# Recognition of a bacterial HEPN domain protein by a nanobody

The target is a bacterial HEPN domain-containing protein. The site is mostly helical, mixing nonpolar and charged side chains, with a short strand and loops alongside. All structures and effects described here come from a computational model: they are plausible predictions, untested by experiment.

Target sequence: MTSPLENLAGSSGPLSAEPPDKKEVAGLLRSGLARLADAHSDALSLESRFDLAYNAAHALSLAALRRAGYRARHRYIVFQVLPHTLGLGPEVWRVLAKAHDLRNLAEYEGHVEVDRRLVNDVIAACERVSDALER

Starting nanobody sequence: DVQLVESGGGLVQAGGSLRLSCAASGFTFSDYDMYWGRQAPGKGREWVSGILDGTGSTAYASSVKGRFTISRDNAKNTLYLQMNNLKPEDTALYYCARRDYYPGRPPSSYWGQGTQVTVSS

Structure prediction before any mutation:
Amino acid sequence: MTSPLENLAGSSGPLSAEPPDKKEVAGLLRSGLARLADAHSDALSLESRFDLAYNAAHALSLAALRRAGYRARHRYIVFQVLPHTLGLGPEVWRVLAKAHDLRNLAEYEGHVEVDRRLVNDVIAACERVSDALER
Amino acid sequence: DVQLVESGGGLVQAGGSLRLSCAASGFTFSDYDMYWGRQAPGKGREWVSGILDGTGSTAYASSVKGRFTISRDNAKNTLYLQMNNLKPEDTALYYCARRDYYPGRPPSSYWGQGTQVTVSS
Repeated sequence: MTSPLENLAGSSGPLSAEPPDKKEVAGLLRSGLARLADAHSDALSLESRFDLAYNAAHALSLAALRRAGYRARHRYIVFQVLPHTLGLGPEVWRVLAKAHDLRNLAEYEGHVEVDRRLVNDVIAACERVSDALER
Repeated sequence: DVQLVESGGGLVQAGGSLRLSCAASGFTFSDYDMYWGRQAPGKGREWVSGILDGTGSTAYASSVKGRFTISRDNAKNTLYLQMNNLKPEDTALYYCARRDYYPGRPPSSYWGQGTQVTVSS
């Protein structure tokens, strides 16, 4: 029986199979957790906290994918496969996918101007990813 | 069929205001994130603002911060863009879009035809 991740790892798919590298996974976890901790700082602007939370979520979601034995061919896919890497539903992966999308849409040297609710939602989603990784 | 019909554009002097509307049909409006984009003559399409389903969280391009306000009325299936303190560089064709997110795929959009906003000095 073929897993959802294995189905996505075809020759033209968004993933490729690659055995886990424990040192790489540990580095991604360390980097992601440090950024998540920083994202809680009220001394930073909302835009800085958004960037930190987004990059934390990306690093942690990539760690989950790499631990599962796959490599991403595109940056966006690490969020869209969270149901399969960590069992996380659309309440988490869609929040993170939207964050990725908003950053891309505001690409020309501008930071996206986000409200506090969006920043808090991204941080919460990132915390769900972190919690799921430690189980 | 998904339809997005923009209105409210026009000619306005710098410093003025306009309110754009986008009437949506053919889908459950409240289930989707909605965006405004614009395209100035001879330029590529630029994202302006978004409003998310659920919480209604908003995001803006830095160029319109504090001047534009996005809102939605789910009972009327209508998206709005209140544009204040308009500048000549805001001159563009303004589009609304429905944004879709799928597992394992990049996001996609359905765009309206647009409404013209022209800001004179």

Residues are numbered sequentially along each chain, rather than by an antibody scheme. The binder engages the site with its framework and its three variable loops, CDR1 to CDR3. Each mutant is made from and compared with the parent, the best design up to that point.

## CDR2 and the tip of CDR3

S57L+P106V scores far below the parent. In the starting binder, Ser57 of CDR2 rests against target Leu118, and Pro106 of CDR3 against target Tyr76. The mutant cannot be placed reliably on the target, so extra bulk at 57 and the loss of a loop-stiffening proline both remain possible causes.

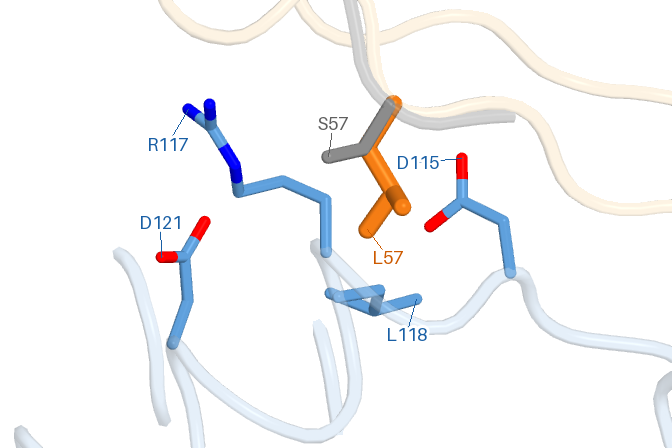
S57L, overlaid on the parent's pose, beside target Asp115, Arg117, Leu118 and Asp121, with the old side chain gray, the new one orange and target residues blue. Only one of the repeated predictions is pictured each time, with dashes for its possible hydrogen bonds; the text goes by what most predictions agree on, which may be fewer bonds.

With S57D+P103L, predicted affinity decreases. Binder Asp57 touches target Arg117 and Leu118, but brings its negative charge close to target Asp115 and Asp121. Binder Leu103 keeps the proline's contact with target Trp93 and extends it to Gln80 and Pro83. Repulsion at 57 is the likelier cause, although the two mutations are not separated.

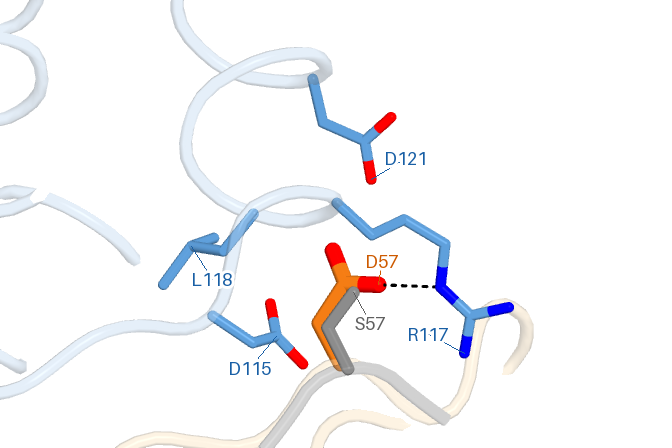
S57D among target Asp115, Arg117, Leu118 and Asp121.

Y102D+R105Q leaves predicted affinity about unchanged, and is not kept. Binder Tyr102 only grazes target Gln80 and Trp93, so little contact is lost with its ring. Binder residue 105 hydrogen-bonds to target Gln80 through its backbone, which glutamine supplies just as arginine does.

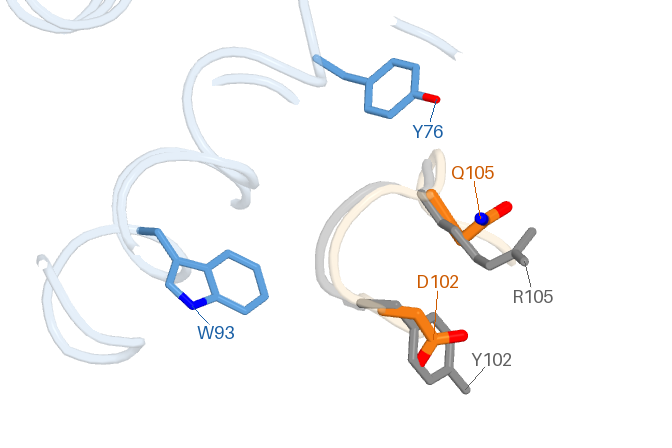
R105Q and Y102D with target Tyr76 and Trp93.

## The central helix

L52M+Y101D is predicted to destabilize the complex. Binder Tyr101 lies across target Ala97, Lys98 and Asp101, hydrogen-bonding to the last of these. Its replacement gives up those contacts for hydrogen bonds with target Gln80 and Arg94, while binder residue 52 moves from target Lys98 to Leu102. The new polar contacts apparently do not repay the loss of a broad ring against the helix, though the methionine may share the cost.

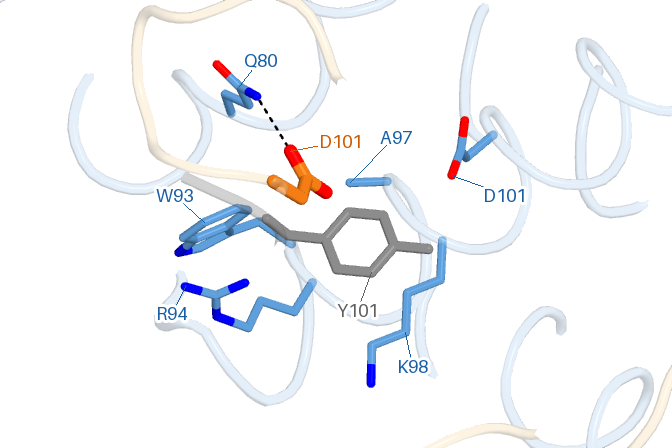
Y101D with target Gln80, Trp93, Arg94, Ala97, Lys98 and Asp101.

Y35H+L52W scores about level with the parent, which remains the starting design. Binder Tyr35 hydrogen-bonds to target Asp101 and meets Leu102 and Leu105, whereas the shorter histidine scarcely reaches Leu105. Binder Trp52 keeps the contact with target Lys98 and adds Leu102 and Leu118. A loss at one position may be offset by a gain at the other.

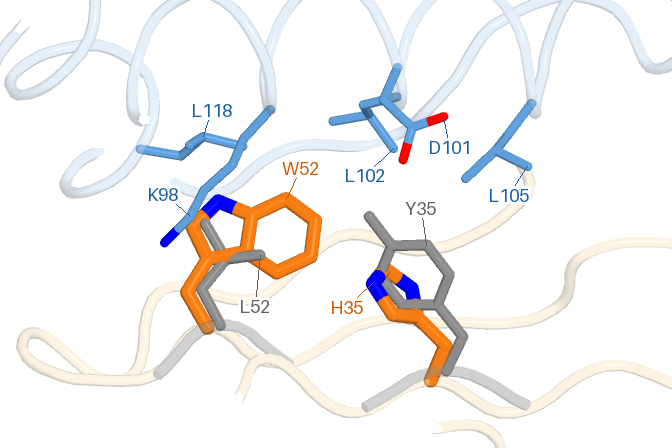
L52W and Y35H with target Lys98, Asp101, Leu102, Leu105 and Leu118.

## CDR1 and the surface around target Gln80

Predicted affinity increases with D33S+Y102D+G104D, and this mutant becomes the parent. Binder Gly104 only skims the target, but Asp104 has a carboxylate that hydrogen-bonds to target His84. Binder Asp102 adds a backbone hydrogen bond to target Gln80, while binder Ser33 gives up the aspartate's salt bridge with target Lys98.

The nanobody also shifts on the site. Its Leu52 reaches target Leu102, its Ser57 hydrogen-bonds to target Asp115, and its Thr58 pairs backbone to backbone with target Glu113. In exchange, binder Tyr35 and Trp47 leave target Leu102, and the tyrosine loses its bond to target Asp101. The benefit may lie in this overall reseating, and no single mutation can be credited.

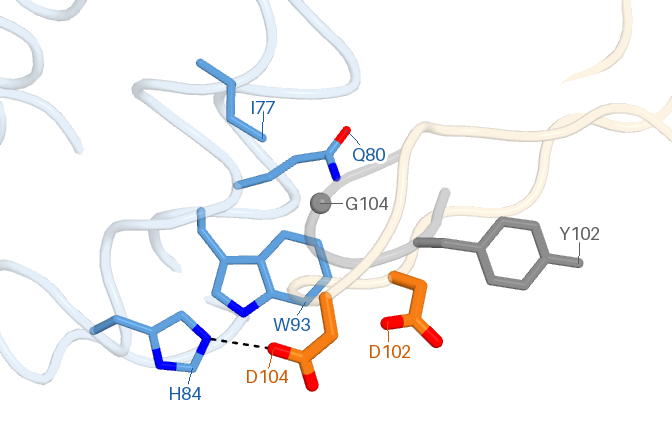
G104D and Y102D with target Ile77, Gln80, His84 and Trp93.

T55N+D102G+P103I is computed to be unfavorable. Binder residue 55 trades packing against target Arg117 for a backbone hydrogen bond to it. Binder Gly102 retains the bond to target Gln80, and Ile103 meets target Pro83 and Trp93 as the proline does. Elsewhere, gains accompany losses, among them the bond from binder Ser57 to target Asp115. The contacts offer no clear explanation.

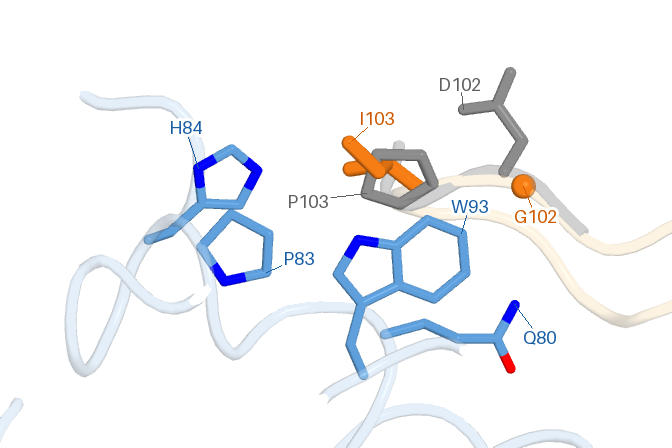
P103I and D102G with target Gln80, Pro83, His84 and Trp93.

For S33D+R105Q, predicted affinity is lower. Binder Asp33 recovers its salt bridge with target Lys98, but the pose shifts, parting binder Leu52 from target Leu102, Thr58 from target Glu113, and Ala59 from target Val112. Binder Gln105 keeps the backbone bond to target Gln80, as in the earlier neutral mutant. This points toward Asp33, whose salt bridge may come at the expense of the CDR2 fit.

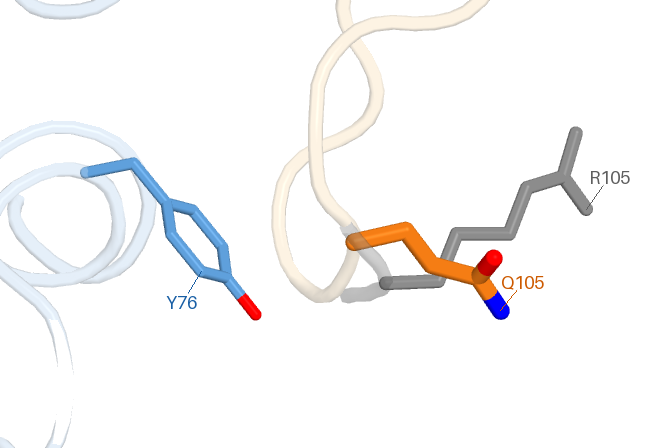
R105Q beside target Tyr76.

## The leucine patch and its surroundings

Y35W+R105N is predicted to destabilize the complex severely. In the parent, binder Tyr35 sits against target Leu105, and the backbone of binder Arg105 bonds to target Gln80. The larger indole might crowd the helix, but no dependable arrangement of the mutant complex emerges to support that idea.

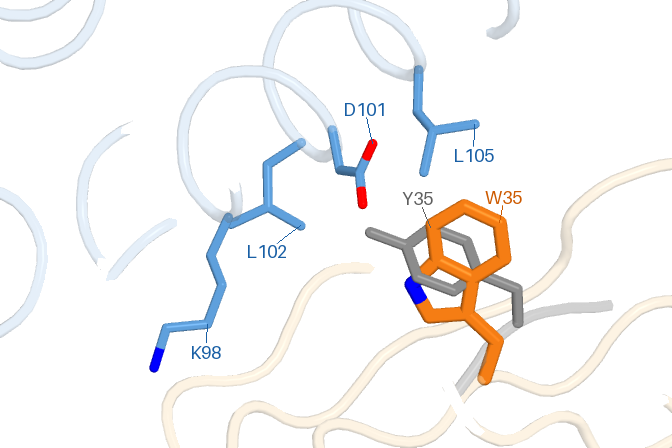
Y35W with target Lys98, Asp101, Leu102 and Leu105.

With L52I+D102S+P107Q, predicted affinity decreases sharply. The parent's Leu52 touches target Leu102 and Leu118, its Asp102 backbone bonds to target Gln80, and its Pro107 lies against target Tyr76 and Gln80. Branching nearer the backbone at 52, or a flexible polar residue at 107, could disturb this fit. The mutant's placement is too uncertain to tell.

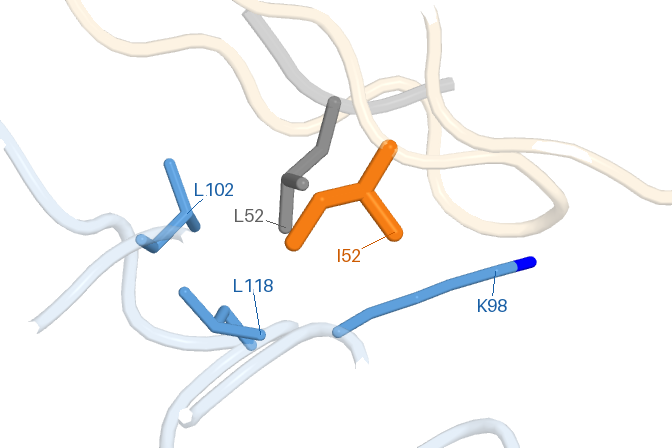
L52I with target Lys98, Leu102 and Leu118.

S33D+D104G scores below the parent. The salt bridge from binder Asp33 to target Lys98 returns, while glycine at 104 forfeits the hydrogen bond to target His84. The pose shifts, and binder Leu52, Thr58 and Ala59 lose the same contacts as in S33D+R105Q. This recurrence strengthens the inference that residue 33 influences how the nanobody sits, although the separate worth of binder Asp104 remains unknown.

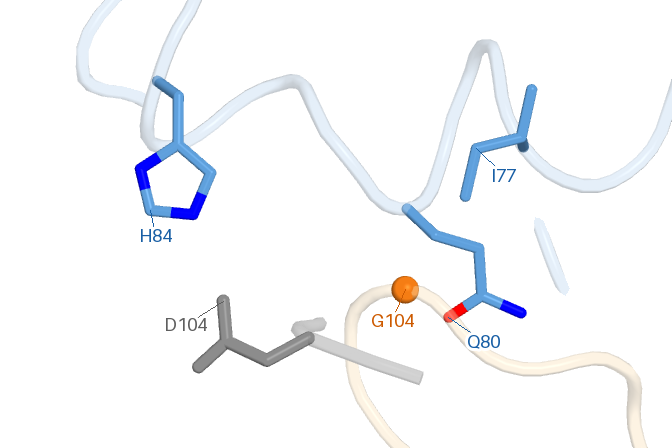
D104G with target Ile77, Gln80 and His84.

## The flanks at target Asp115 and Trp93

G56S+P103L is computed to be favorable, and both mutations pass into the new parent. Binder Gly56 has no persistent partner, whereas Ser56 makes a backbone hydrogen bond with target Asp115. Binder Leu103 covers target Pro83 and Trp93, as the proline does, with a longer nonpolar side chain.

Elsewhere, binder Tyr35 gains a hydrogen bond to the backbone of target Leu102, Asp53 settles against target Lys98, and Asp104 against target Leu8. Binder Pro107 withdraws from target Tyr76 and Gln80, and Tyr101 from target Trp93. Either mutation could supply the gain, but the result adds to the suspicion that aspartate is the liability in S57D+P103L.

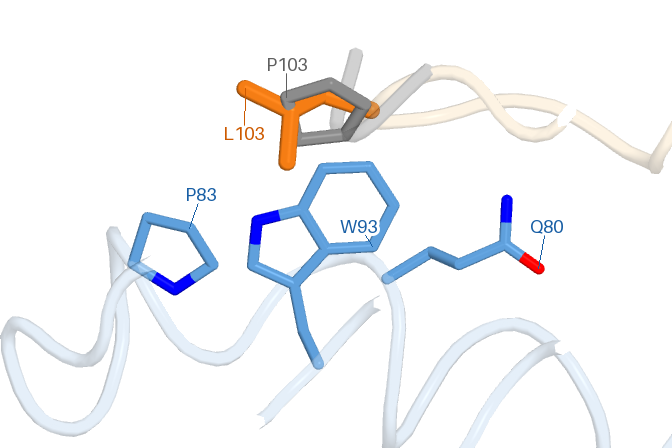
P103L with target Gln80, Pro83 and Trp93.

## CDR3 along the helices

Predicted affinity is much lower for G50L+Y101A+D102E. Binder Leu50 reaches target Asp101 and Leu102 from a position where glycine makes little contact, and binder Glu102 preserves the backbone bond to target Gln80. Alanine at 101, however, loses the tyrosine's packing and hydrogen bond, and binder Tyr35 loses its hold on target Leu102 and Leu105. Removing one ring and perhaps displacing another plausibly leaves the helix poorly covered.

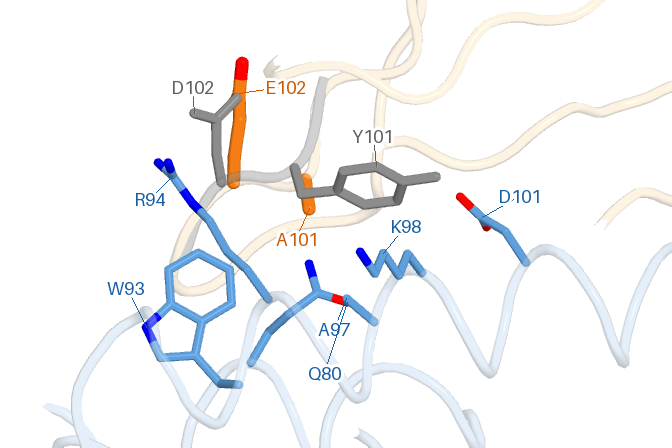
Y101A and D102E with target Gln80, Trp93, Arg94, Ala97, Lys98 and Asp101.

Y101F+D102E is computed to be roughly neutral, and the parent stands. Binder Phe101 still covers target Ala97, Lys98 and Asp101 but cannot hydrogen-bond to the aspartate, which instead gains a bond from binder Tyr35. Binder Glu102 again keeps its backbone bond. The ring at 101 thus seems to matter more than the hydroxyl, and glutamate is unlikely to explain the preceding loss.

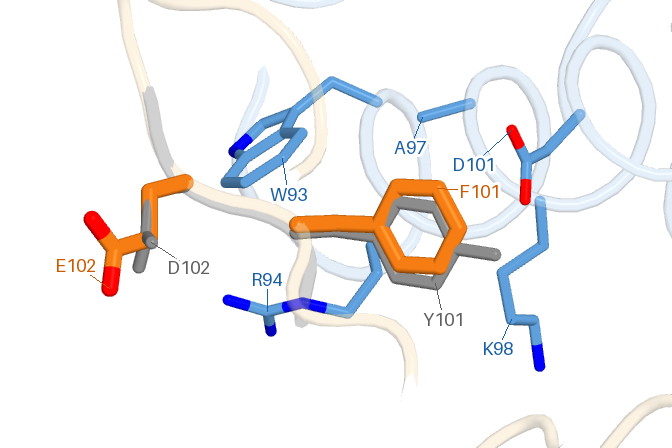
Y101F and D102E with target Trp93, Arg94, Ala97, Lys98 and Asp101.

S56G+D102S+L103I scores far below the parent. Binder Ser102 and Ile103 retain the local CDR3 contacts. In CDR2, Gly56 loses the bond to target Asp115, and neighboring Ser57 loses both its bond to that residue's backbone and its contact with target Leu118. Loosening of CDR2 probably contributes, though the CDR3 mutations may carry costs that their contacts do not reveal.

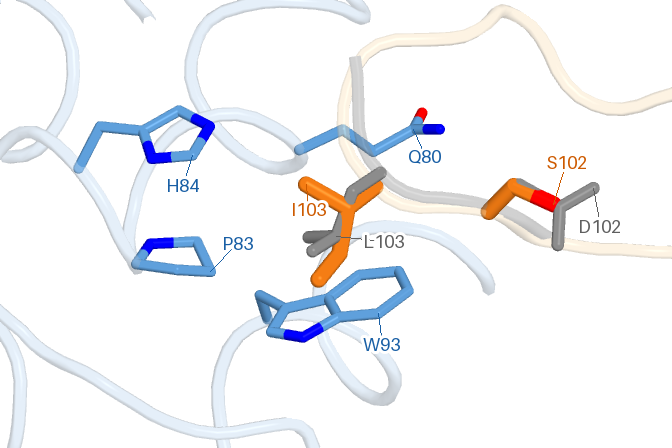
L103I and D102S with target Gln80, Pro83, His84 and Trp93.

Y101R+D102S is predicted to destabilize the complex greatly. Binder Arg101 forms a salt bridge with target Asp101 but no longer covers target Ala97 and Lys98. Binder Ser102 only brushes target Gln80, and binder Tyr35 loses its bond to target Leu102. A complementary charge appears to be a poor substitute for a flat aromatic surface here, although the serine may contribute too.

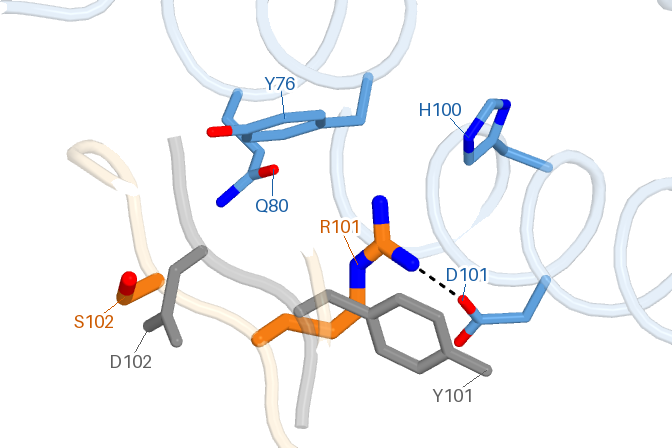
Y101R and D102S, with the parent overlaid on the mutant's pose, near target Tyr76, Gln80, His100 and Asp101.

## CDR1 and the strand edge

With S33Y+Y35I+T58Y, predicted affinity decreases steeply. The parent's Ser33 hardly meets target Lys98, its Tyr35 engages target Leu102 and Leu105, and its Thr58 pairs with the backbone of target Glu113. The new tyrosines add bulk, and isoleucine lacks the reach and hydroxyl of the residue it replaces. With no trustworthy pose for the mutant, the cause stays unresolved.

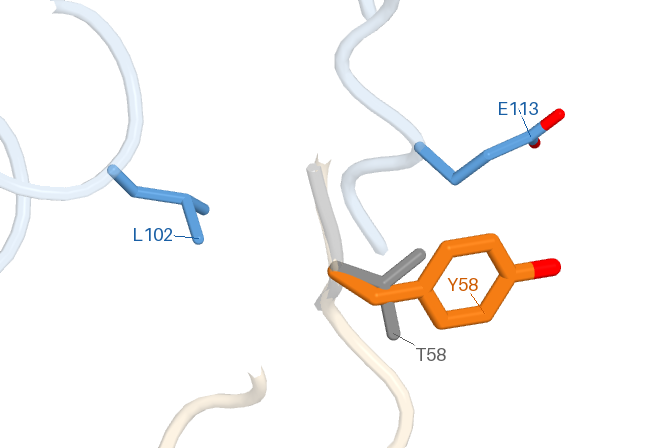
T58Y, overlaid on the parent's pose, with target Leu102 and Glu113.

## The interface as a whole

The best design overall carries D33S+G56S+Y102D+P103L+G104D. Its predicted affinity is much higher than that of the starting nanobody, and its interface is modelled with confidence.

Final nanobody sequence: DVQLVESGGGLVQAGGSLRLSCAASGFTFSDYSMYWGRQAPGKGREWVSGILDGTSSTAYASSVKGRFTISRDNAKNTLYLQMNNLKPEDTALYYCARRDYDLDRPPSSYWGQGTQVTVSS

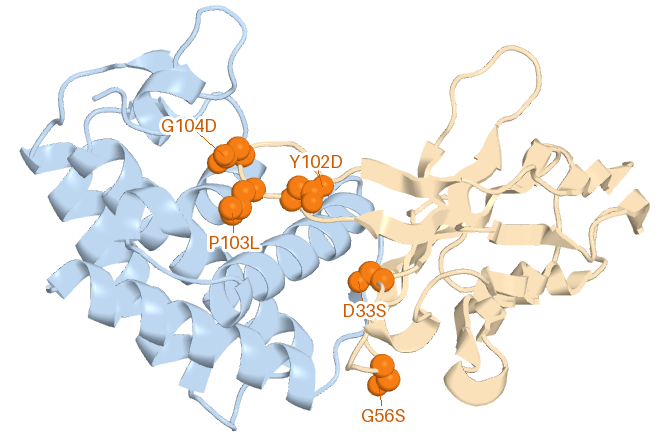
The whole final complex, with the target pale blue, the binder pale orange and side chains that differ from the start as orange spheres.

The predictions favor a binder that covers the central helix with aromatic and aliphatic side chains. Binder position 101 suits tyrosine or phenylalanine over target Ala97, Lys98 and Asp101, with binder Arg99 supplying a salt bridge to that aspartate. Binder Tyr35, Trp47, Leu52 and Ala59 meet the patch formed by target Leu102, Leu105 and Leu118.

On one flank, the favored design has small polar residues: Ser56 and Ser57 bond to target Asp115, while the backbones of Thr58 and Tyr60 pair with the target strand. On the other, the CDR3 backbone bonds to target Gln80, with aspartate or glutamate accepted at 102, leucine at 103 against target Pro83 and Trp93, and aspartate at 104 facing target His84.

Because every mutant combines mutations, the cautions are inferences. The predictions argue against losing the ring at binder position 101, placing an acid or a bulky residue at 57, and putting tryptophan or isoleucine at 35. They also favor serine over aspartate at 33: on this target, an added salt bridge seems worth less than the packing and backbone pairing it can displace.